Biochemist: An arginine in a loop, with acidic side chains nearby, stands out on our target, the XisI protein from Bacteroidota.

The target sequence: MEKIKQYQQIIASTLKEYATSNVPGMEDEVLLDFENNHFQLVTVGWNDGKYLFLPLFHLDIKPDGKIWLMVNNTDVRIAEVLVTKGVPRMDIVLGFQPQAIREYSDYAAA

The starting minibinder, 80 residues long: MTAFEKIFEKLVELIKKLLKKAGKDNPIVALILKRFLNRASKPDKDMFDAGYNVLQNFGSEFRDDIEDIFEQYLEYLKSQ

Predicted complex (target, then binder):
Amino acid sequence: MEKIKQYQQIIASTLKEYATSNVPGMEDEVLLDFENNHFQLVTVGWNDGKYLFLPLFHLDIKPDGKIWLMVNNTDVRIAEVLVTKGVPRMDIVLGFQPQAIREYSDYAAA
Amino acid sequence: MTAFEKIFEKLVELIKKLLKKAGKDNPIVALILKRFLNRASKPDKDMFDAGYNVLQNFGSEFRDDIEDIFEQYLEYLKSQ
């Protein structure tokens, strides 16, 4: 329980740190669901005449306390950012990867 | 050139192709792809994972090529 609350705060502060849109017409929005442990950074708006809605990061904390990175549509190594903030590699799962690859990862397979 | 560096180069070439096709229509995708390419000069597993994720999300028209790269990367990982 205390670990999950620590991870919630690490994820929330990390998403806020990266919510700095420099693309005209776009806003970066941090979506935090502490009750269900879903966390997202999304960019949304009108740019160059086109409406865009794009999740940049999506993270879940599972009941076992592990953080699942489900979406990373950026050039940021967000799993390594979490490690530098104190999350053990074995508590991070690269959920966007096929399971066969995760077994050879420096992160947890599940 | 190592086996990993060859696989990573194939990933980068697909991202370059995607930038040429998608960059005309989507400036945010173009920005993401350009930022990746600027950082891809030092290949490592984390950069491969980031590039692979980008291709999965934006590169659906290159699905066969992405699967080939995945298979080569998995074989490389098994050989380590």
């Amino acid at each position: 329980m205390e670990k999950i609350k620590q991870y919630q705060q690490i994820i929330a502060s990390t998403l806020k740190e990266y919510a700095t849109s420099n693309v005209p017409g776009m806003e970066d929005e941090v979506l935090l669901d502490f009750e269900n442990n879903h966390f997202q950074l999304v960019t949304v708006g009108w740019n160059d005449g086109k409406y865009l809605f794009l999740p940049l990061f999506h993270l879940d904390i599972k009941p076992d306390g592990k953080i699942w990175l489900m979406v990373n549509n950026t050039d940021v190594r967000i799993a390594e950012v979490l490690v530098t903030k104190g999350v053990p590699r074995m508590d991070i799962v690269l959920g966007f990867q096929p399971q066969a690859i995760r077994e050879y990862s420096d992160y947890a397979a599940a | 050139m190592t086996a990993f560096e060859k696989i990573f180069e194939k990933l980068v070439e697909l991202i370059k192709k995607l930038l040429k096709k998608a960059g005309k229509d989507n400036p945010i995708v173009a920005l993401i792809l350009k930022r990746f390419l600027n950082r891809a000069s030092k290949p490592d597993k984390d950069m491969f994972d980031a590039g692979y994720n980008v291709l999965q999300n934006f590169g659906s028209e290159f699905r066969d090529d992405i699967e080939d790269i995945f298979e080569q990367y998995l074989e490389y990982l098994k050989s380590q």

How do we judge changes to this binder?

Structural biologist: Structures and outcomes alike are computed, with each verdict drawn from a predicted interface rather than a measurement. Each step alters the template, meaning the best design so far, and is compared with it.

Biochemist: Does the variant with Asn26Trp in a loop and Asn53Asp in helix 3 hold the target more tightly?

Structural biologist: The starting design has no reliable placement on the target, so its contacts are unknown. Seemingly not; the predicted grip loosens. The variant cannot be placed either, leaving the cause open.

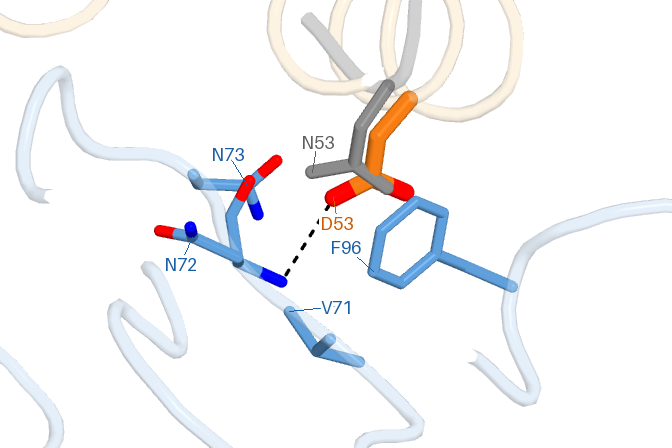
Binder Asn53Asp beside target Val71, Asn72, Asn73 and Phe96, with the old side chain gray, the new one orange and target residues blue. Throughout, dashed lines are the polar contacts of just the one model drawn; a bond that most other predictions lack is treated as absent in the text.

Biochemist: Is the binder stronger or weaker with Asp25Glu in helix 1 and Asn57Gln in helix 3?

Structural biologist: Neither; it is predicted to be about on par. Both side chains lengthen while keeping their chemistry, and the docking stays uncertain.

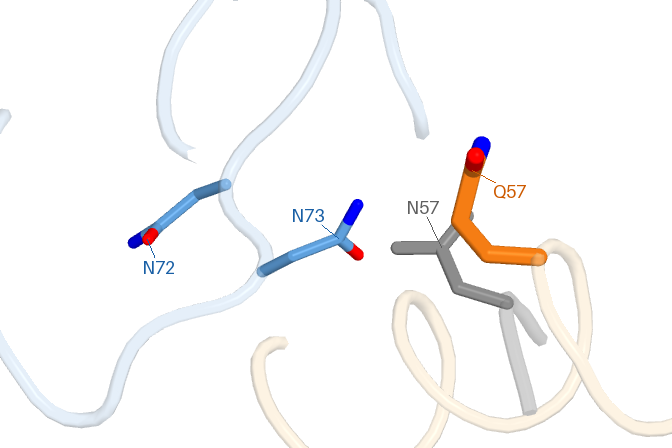
Binder Asn57Gln with target Asn72 and Asn73.

Biochemist: Say we pair Asp25Glu with Asp46Ser in helix 3. Gain, loss, or no real change?

Structural biologist: No real change is predicted. A negative charge goes, but there are no trustworthy contacts to interpret.

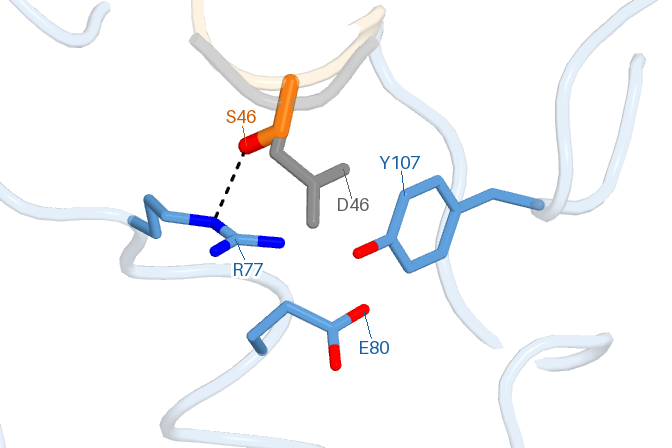
Binder Asp46Ser with target Arg77, Glu80 and Tyr107.

Biochemist: Does the loop change Lys42Gly, together with Asn53Asp, reduce the hold?

Structural biologist: Yes, the modelled hold is reduced, with the placement still unresolved. Both steps containing Asn53Asp fare worse, though neither isolates it.

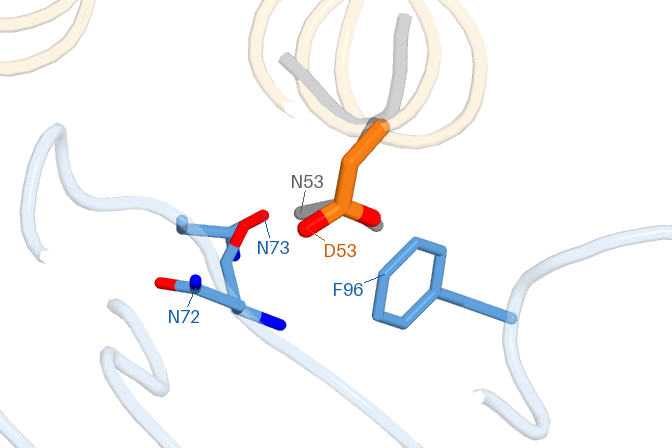
Binder Asn53Asp with target Asn72, Asn73 and Phe96.

Biochemist: Is Met47Glu in helix 3, with Leu77Val in helix 4, an upgrade or a downgrade?

Structural biologist: Neither; a sideways move in the prediction. Both remove hydrophobic bulk, and no dependable binding arrangement emerges.

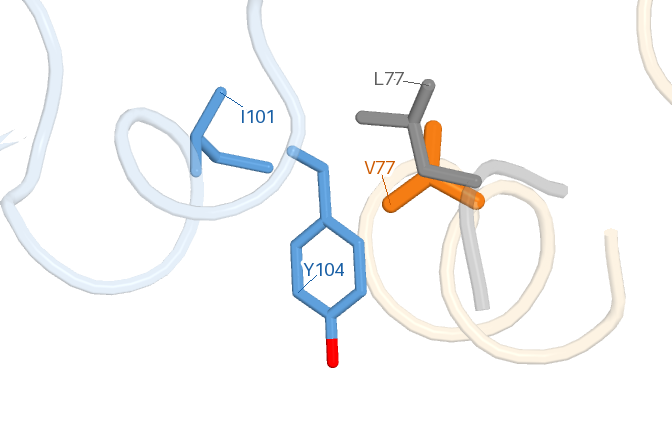
Binder Leu77Val with target Ile101 and Tyr104.

Biochemist: Do Ile28Trp in helix 2 and Leu77Met weaken or strengthen the grip?

Structural biologist: They are expected to weaken it. Without a credible docking, I cannot say why. The starting design remains the template.

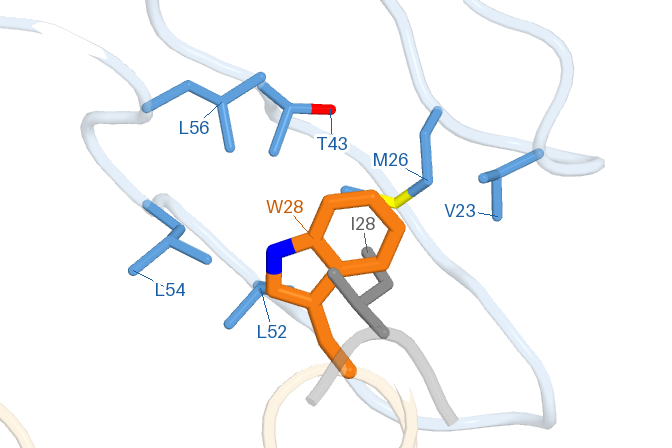
Binder Ile28Trp with target Val23, Met26, Leu52 and Leu54.

Biochemist: Does the binder hold on more tightly with Arg35Gln in helix 2 and Asn57Leu?

Structural biologist: Seemingly not; its computed grip loosens. A charge and some hydrogen-bonding capacity go, but any partners are unknown.

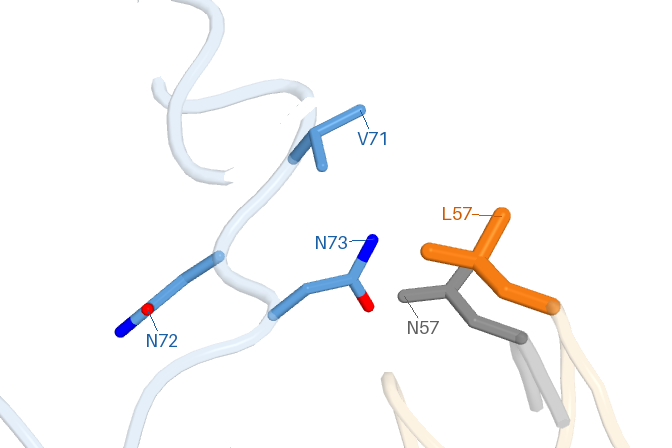
Binder Asn57Leu with target Val71, Asn72 and Asn73.

Biochemist: Take Ala50Ile in helix 3 and Phe70Val in helix 4. Stronger or weaker than the template?

Structural biologist: Far stronger in the prediction, and this becomes the template. The binder now docks convincingly, with Ile50 against target Arg77, that loop arginine, and Val70 against target Ile101. Isoleucine may cover the arginine's hydrocarbon stem while the smaller valine lets helix 4 settle, but their contributions cannot be separated.

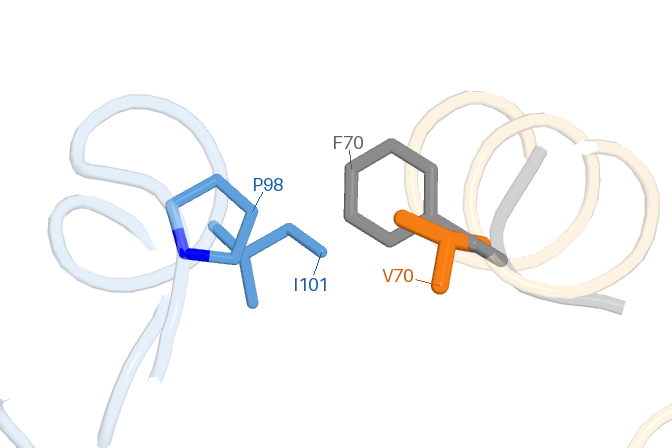
Binder Phe70Val with target Pro98 and Ile101.

Biochemist: Say we put Asp49Ile into helix 3. Gain, loss, or no real change?

Structural biologist: Asp49 rests on target Leu94 and Phe96 and hydrogen-bonds to Gln97. A loss is predicted. Isoleucine keeps the hydrophobic contacts but cannot make that bond, which probably matters more than the contacts gained elsewhere.

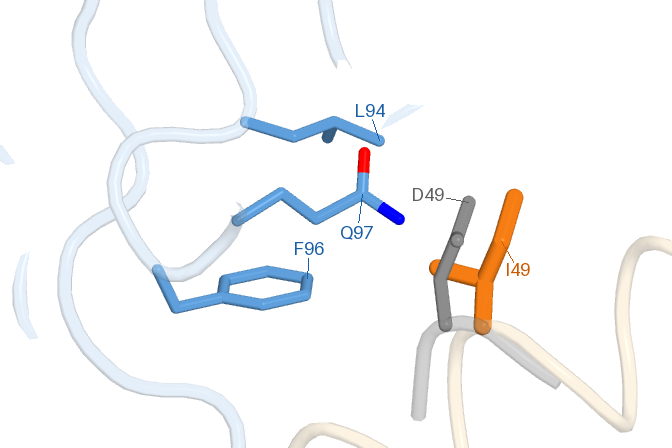
Binder Asp49Ile with target Leu94, Phe96 and Gln97.

Biochemist: Does Ile28Val reduce the hold?

Structural biologist: Ile28 sits against target Val23, Leu52 and Leu54. No, the modelled hold is essentially unaffected, so the template stays. Valine touches target Met26 and Leu52, apparently trading one set of greasy contacts for a comparable one.

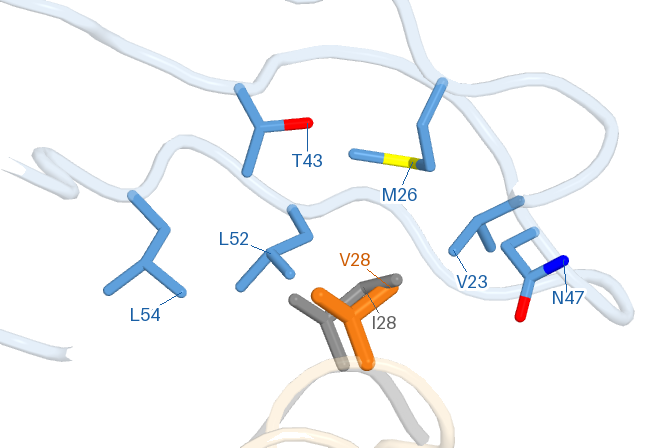
Binder Ile28Val with target Val23, Met26, Leu52 and Leu54.

Biochemist: Is Ile50Leu with Leu77Asp an upgrade or a downgrade?

Structural biologist: Ile50 leans on target Arg77, and binder Leu77 on target Tyr104. A large predicted downgrade, with no reliable docking left. A carboxylate may suit the aromatic contact poorly, or leucine's different branching may spoil the fit at position 50.

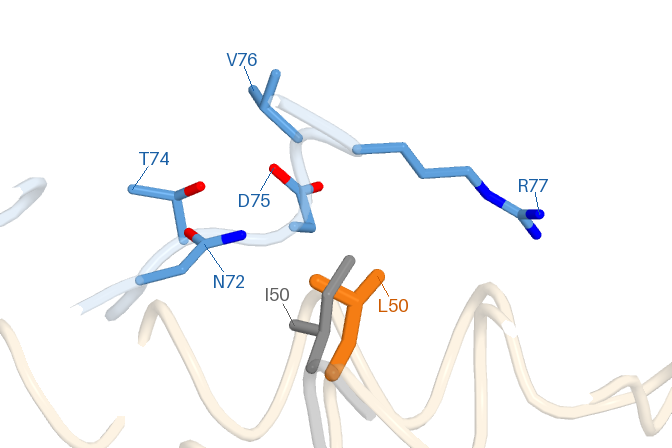
Binder Ile50Leu with target Asn72, Asp75 and Arg77.

Biochemist: Does Ile28Val combined with Asn57Thr weaken or strengthen the grip?

Structural biologist: Ile28 has the hydrophobic contacts just described, and Asn57 touches and hydrogen-bonds to target Asn73. The pair strengthens the predicted grip, and both changes enter the template. Thr57 keeps those interactions, while Val28 meets target Met26, Asn47 and Leu52. Binder Pro27 and Val29 also reach target Lys50 and Leu52, respectively. Since Ile28Val alone is neutral, threonine seems to make the difference here, perhaps by supplying the bond from a more compact side chain.

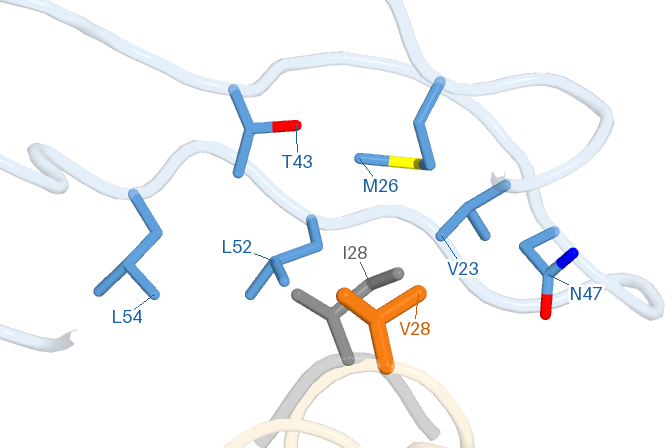
Binder Ile28Val with target Met26, Asn47 and Leu52.

Biochemist: Does the Met47Leu variant hold on more tightly?

Structural biologist: Met47 lies against target Arg77. Seemingly not; the computed grip loosens greatly. Leucine only grazes the arginine, which also loses its salt bridge to binder Asp46. Flexible, unbranched methionine may position it for that pairing.

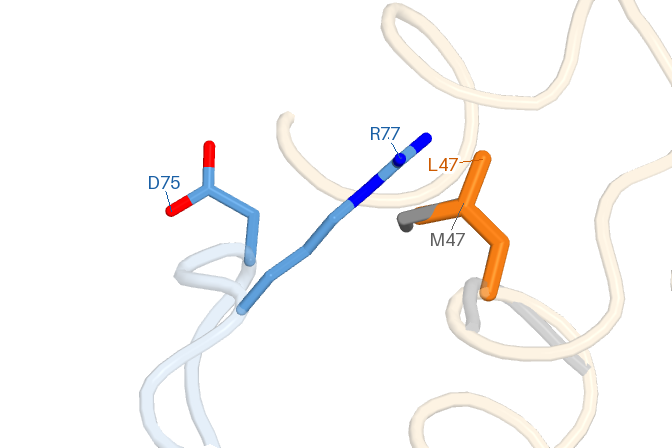
Binder Met47Leu with target Asp75 and Arg77.

Biochemist: Is the binder stronger or weaker with Asp46Thr and Ile50Gln?

Structural biologist: Asp46 pairs with target Arg77, though close to the like-charged Glu80, and Ile50 contacts target Asn72 and Arg77. Much weaker, by prediction. Thr46 touches the arginine without a salt bridge, while Gln50 instead hydrogen-bonds to the target backbone at Thr74 and Val76. Those bonds apparently cannot replace the lost charge pairing and nonpolar contact.

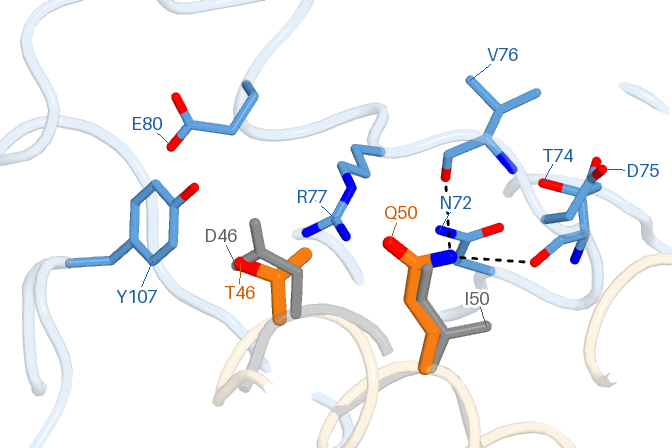
Binder Ile50Gln and Asp46Thr with target Thr74, Val76, Arg77 and Glu80.

Biochemist: Say we build Tyr52Met into helix 3. Gain, loss, or no real change?

Structural biologist: Tyr52 lies against target Phe96, Gln97 and Pro98. A predicted gain, and the template takes it. Yet methionine merely brushes Gln97, and binder Asn53 loses some packing, so the contacts do not explain the improvement.

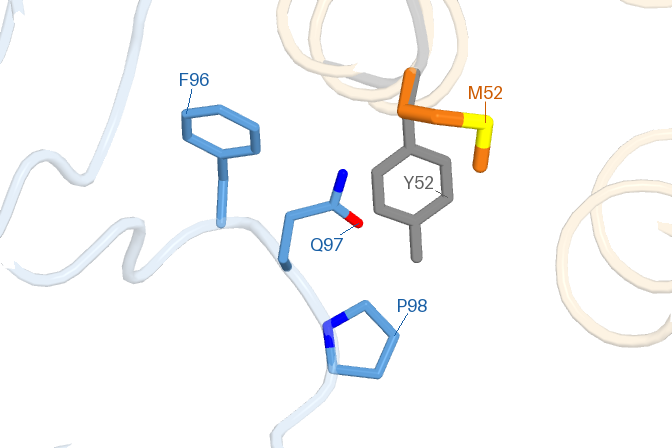
Binder Tyr52Met with target Phe96, Gln97 and Pro98.

Biochemist: Do Pro27Ile in helix 2 and Val70Pro reduce the hold?

Structural biologist: Pro27 rests on target Lys50, while Val70 now only skims target Pro98 and Ile101. Yes, the expected hold is sharply reduced. Ile27 shifts to target Val23, and Pro70 hardly reaches Ile101. Proline may distort helix 4, though removing it from position 27 could also contribute.

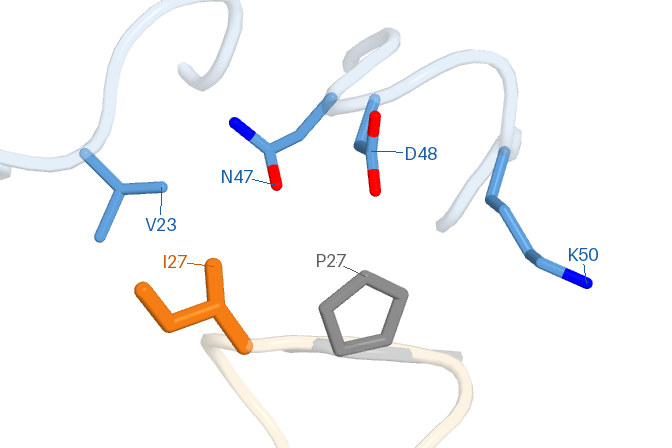
Binder Pro27Ile with target Val23, Asn47, Asp48 and Lys50.

Biochemist: Is Asp68Glu in helix 4 an upgrade or a downgrade?

Structural biologist: Asp68 has no lasting contact with the target. Neither; a sideways move is predicted, and the template stays. Glutamate finds no partner either and keeps the charge, which probably explains the indifference.

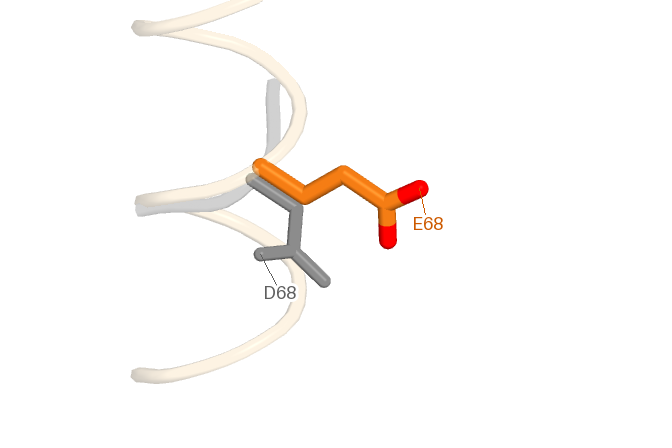
Binder Asp68Glu, with no target residue near enough to draw.

Biochemist: Do Asp46Glu and Val70Phe weaken or strengthen the grip?

Structural biologist: Asp46 makes its salt bridge to target Arg77, and Val70 lightly touches target Pro98 and Ile101. They weaken the predicted grip greatly. Glu46 bonds to the target backbone at Ile78 and Ala79 and presses against Glu80, giving up the salt bridge. Phe70 contacts Pro98 and Ile101 more fully, but binder Gln56 loses its bond to the backbone of target Phe96. The longer acid may overshoot, or the ring may displace the binder.

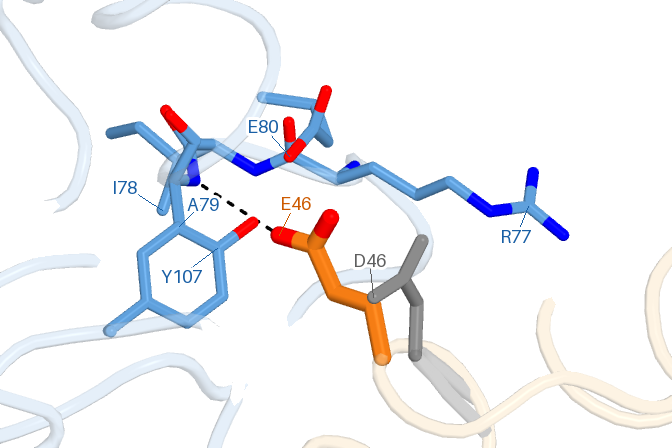
Binder Asp46Glu with target Arg77, Ile78, Ala79 and Glu80.

Biochemist: Which design comes out best overall?

Structural biologist: The one carrying Ile28Val, Ala50Ile, Tyr52Met, Asn57Thr and Phe70Val. It is predicted to bind far better than the start, with a confidently modelled interface.

Its sequence: MTAFEKIFEKLVELIKKLLKKAGKDNPVVALILKRFLNRASKPDKDMFDIGMNVLQTFGSEFRDDIEDIVEQYLEYLKSQ

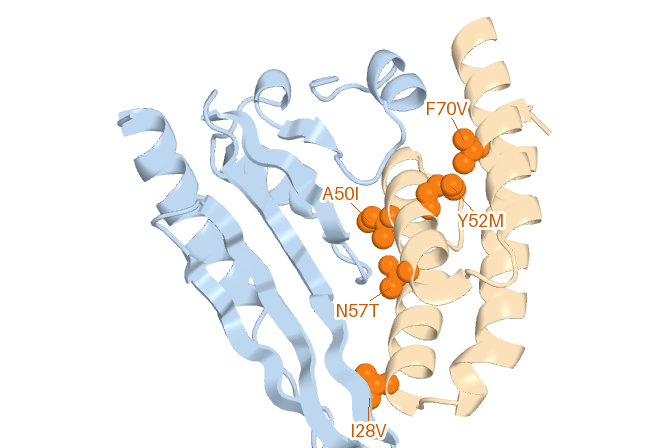
The final complex, with the target pale blue, the binder pale orange and side chains that differ from the start as orange spheres.

Biochemist: So what does this target want from a binder?

Structural biologist: The predictions favor surrounding target Arg77 with short acids at binder positions 44 and 46 and nonpolar packing from Met47 and Ile50, while binder Arg39 pairs with target Asp75. Along helix 3, they favor hydrogen-bonding side chains: Asp49 for target Gln97, Thr57 for target Asn73, and Asn53 and Gln56 for the target backbone. Methionine is preferred to tyrosine at 52.

Hydrophobic contacts complete the modelled interface. Binder Pro27, Val28 and Val29 cover the strands around target Leu52, and binder Tyr73, Leu74 and Leu77 meet the helix bearing target Ile101 and Tyr104.

The predictions argue against leucine at binder position 47 and isoleucine at 49. More tentatively, because these come from paired changes, they discourage replacing Asp46 or Ile50, putting proline or phenylalanine at 70, or placing aspartate at 53 or 77.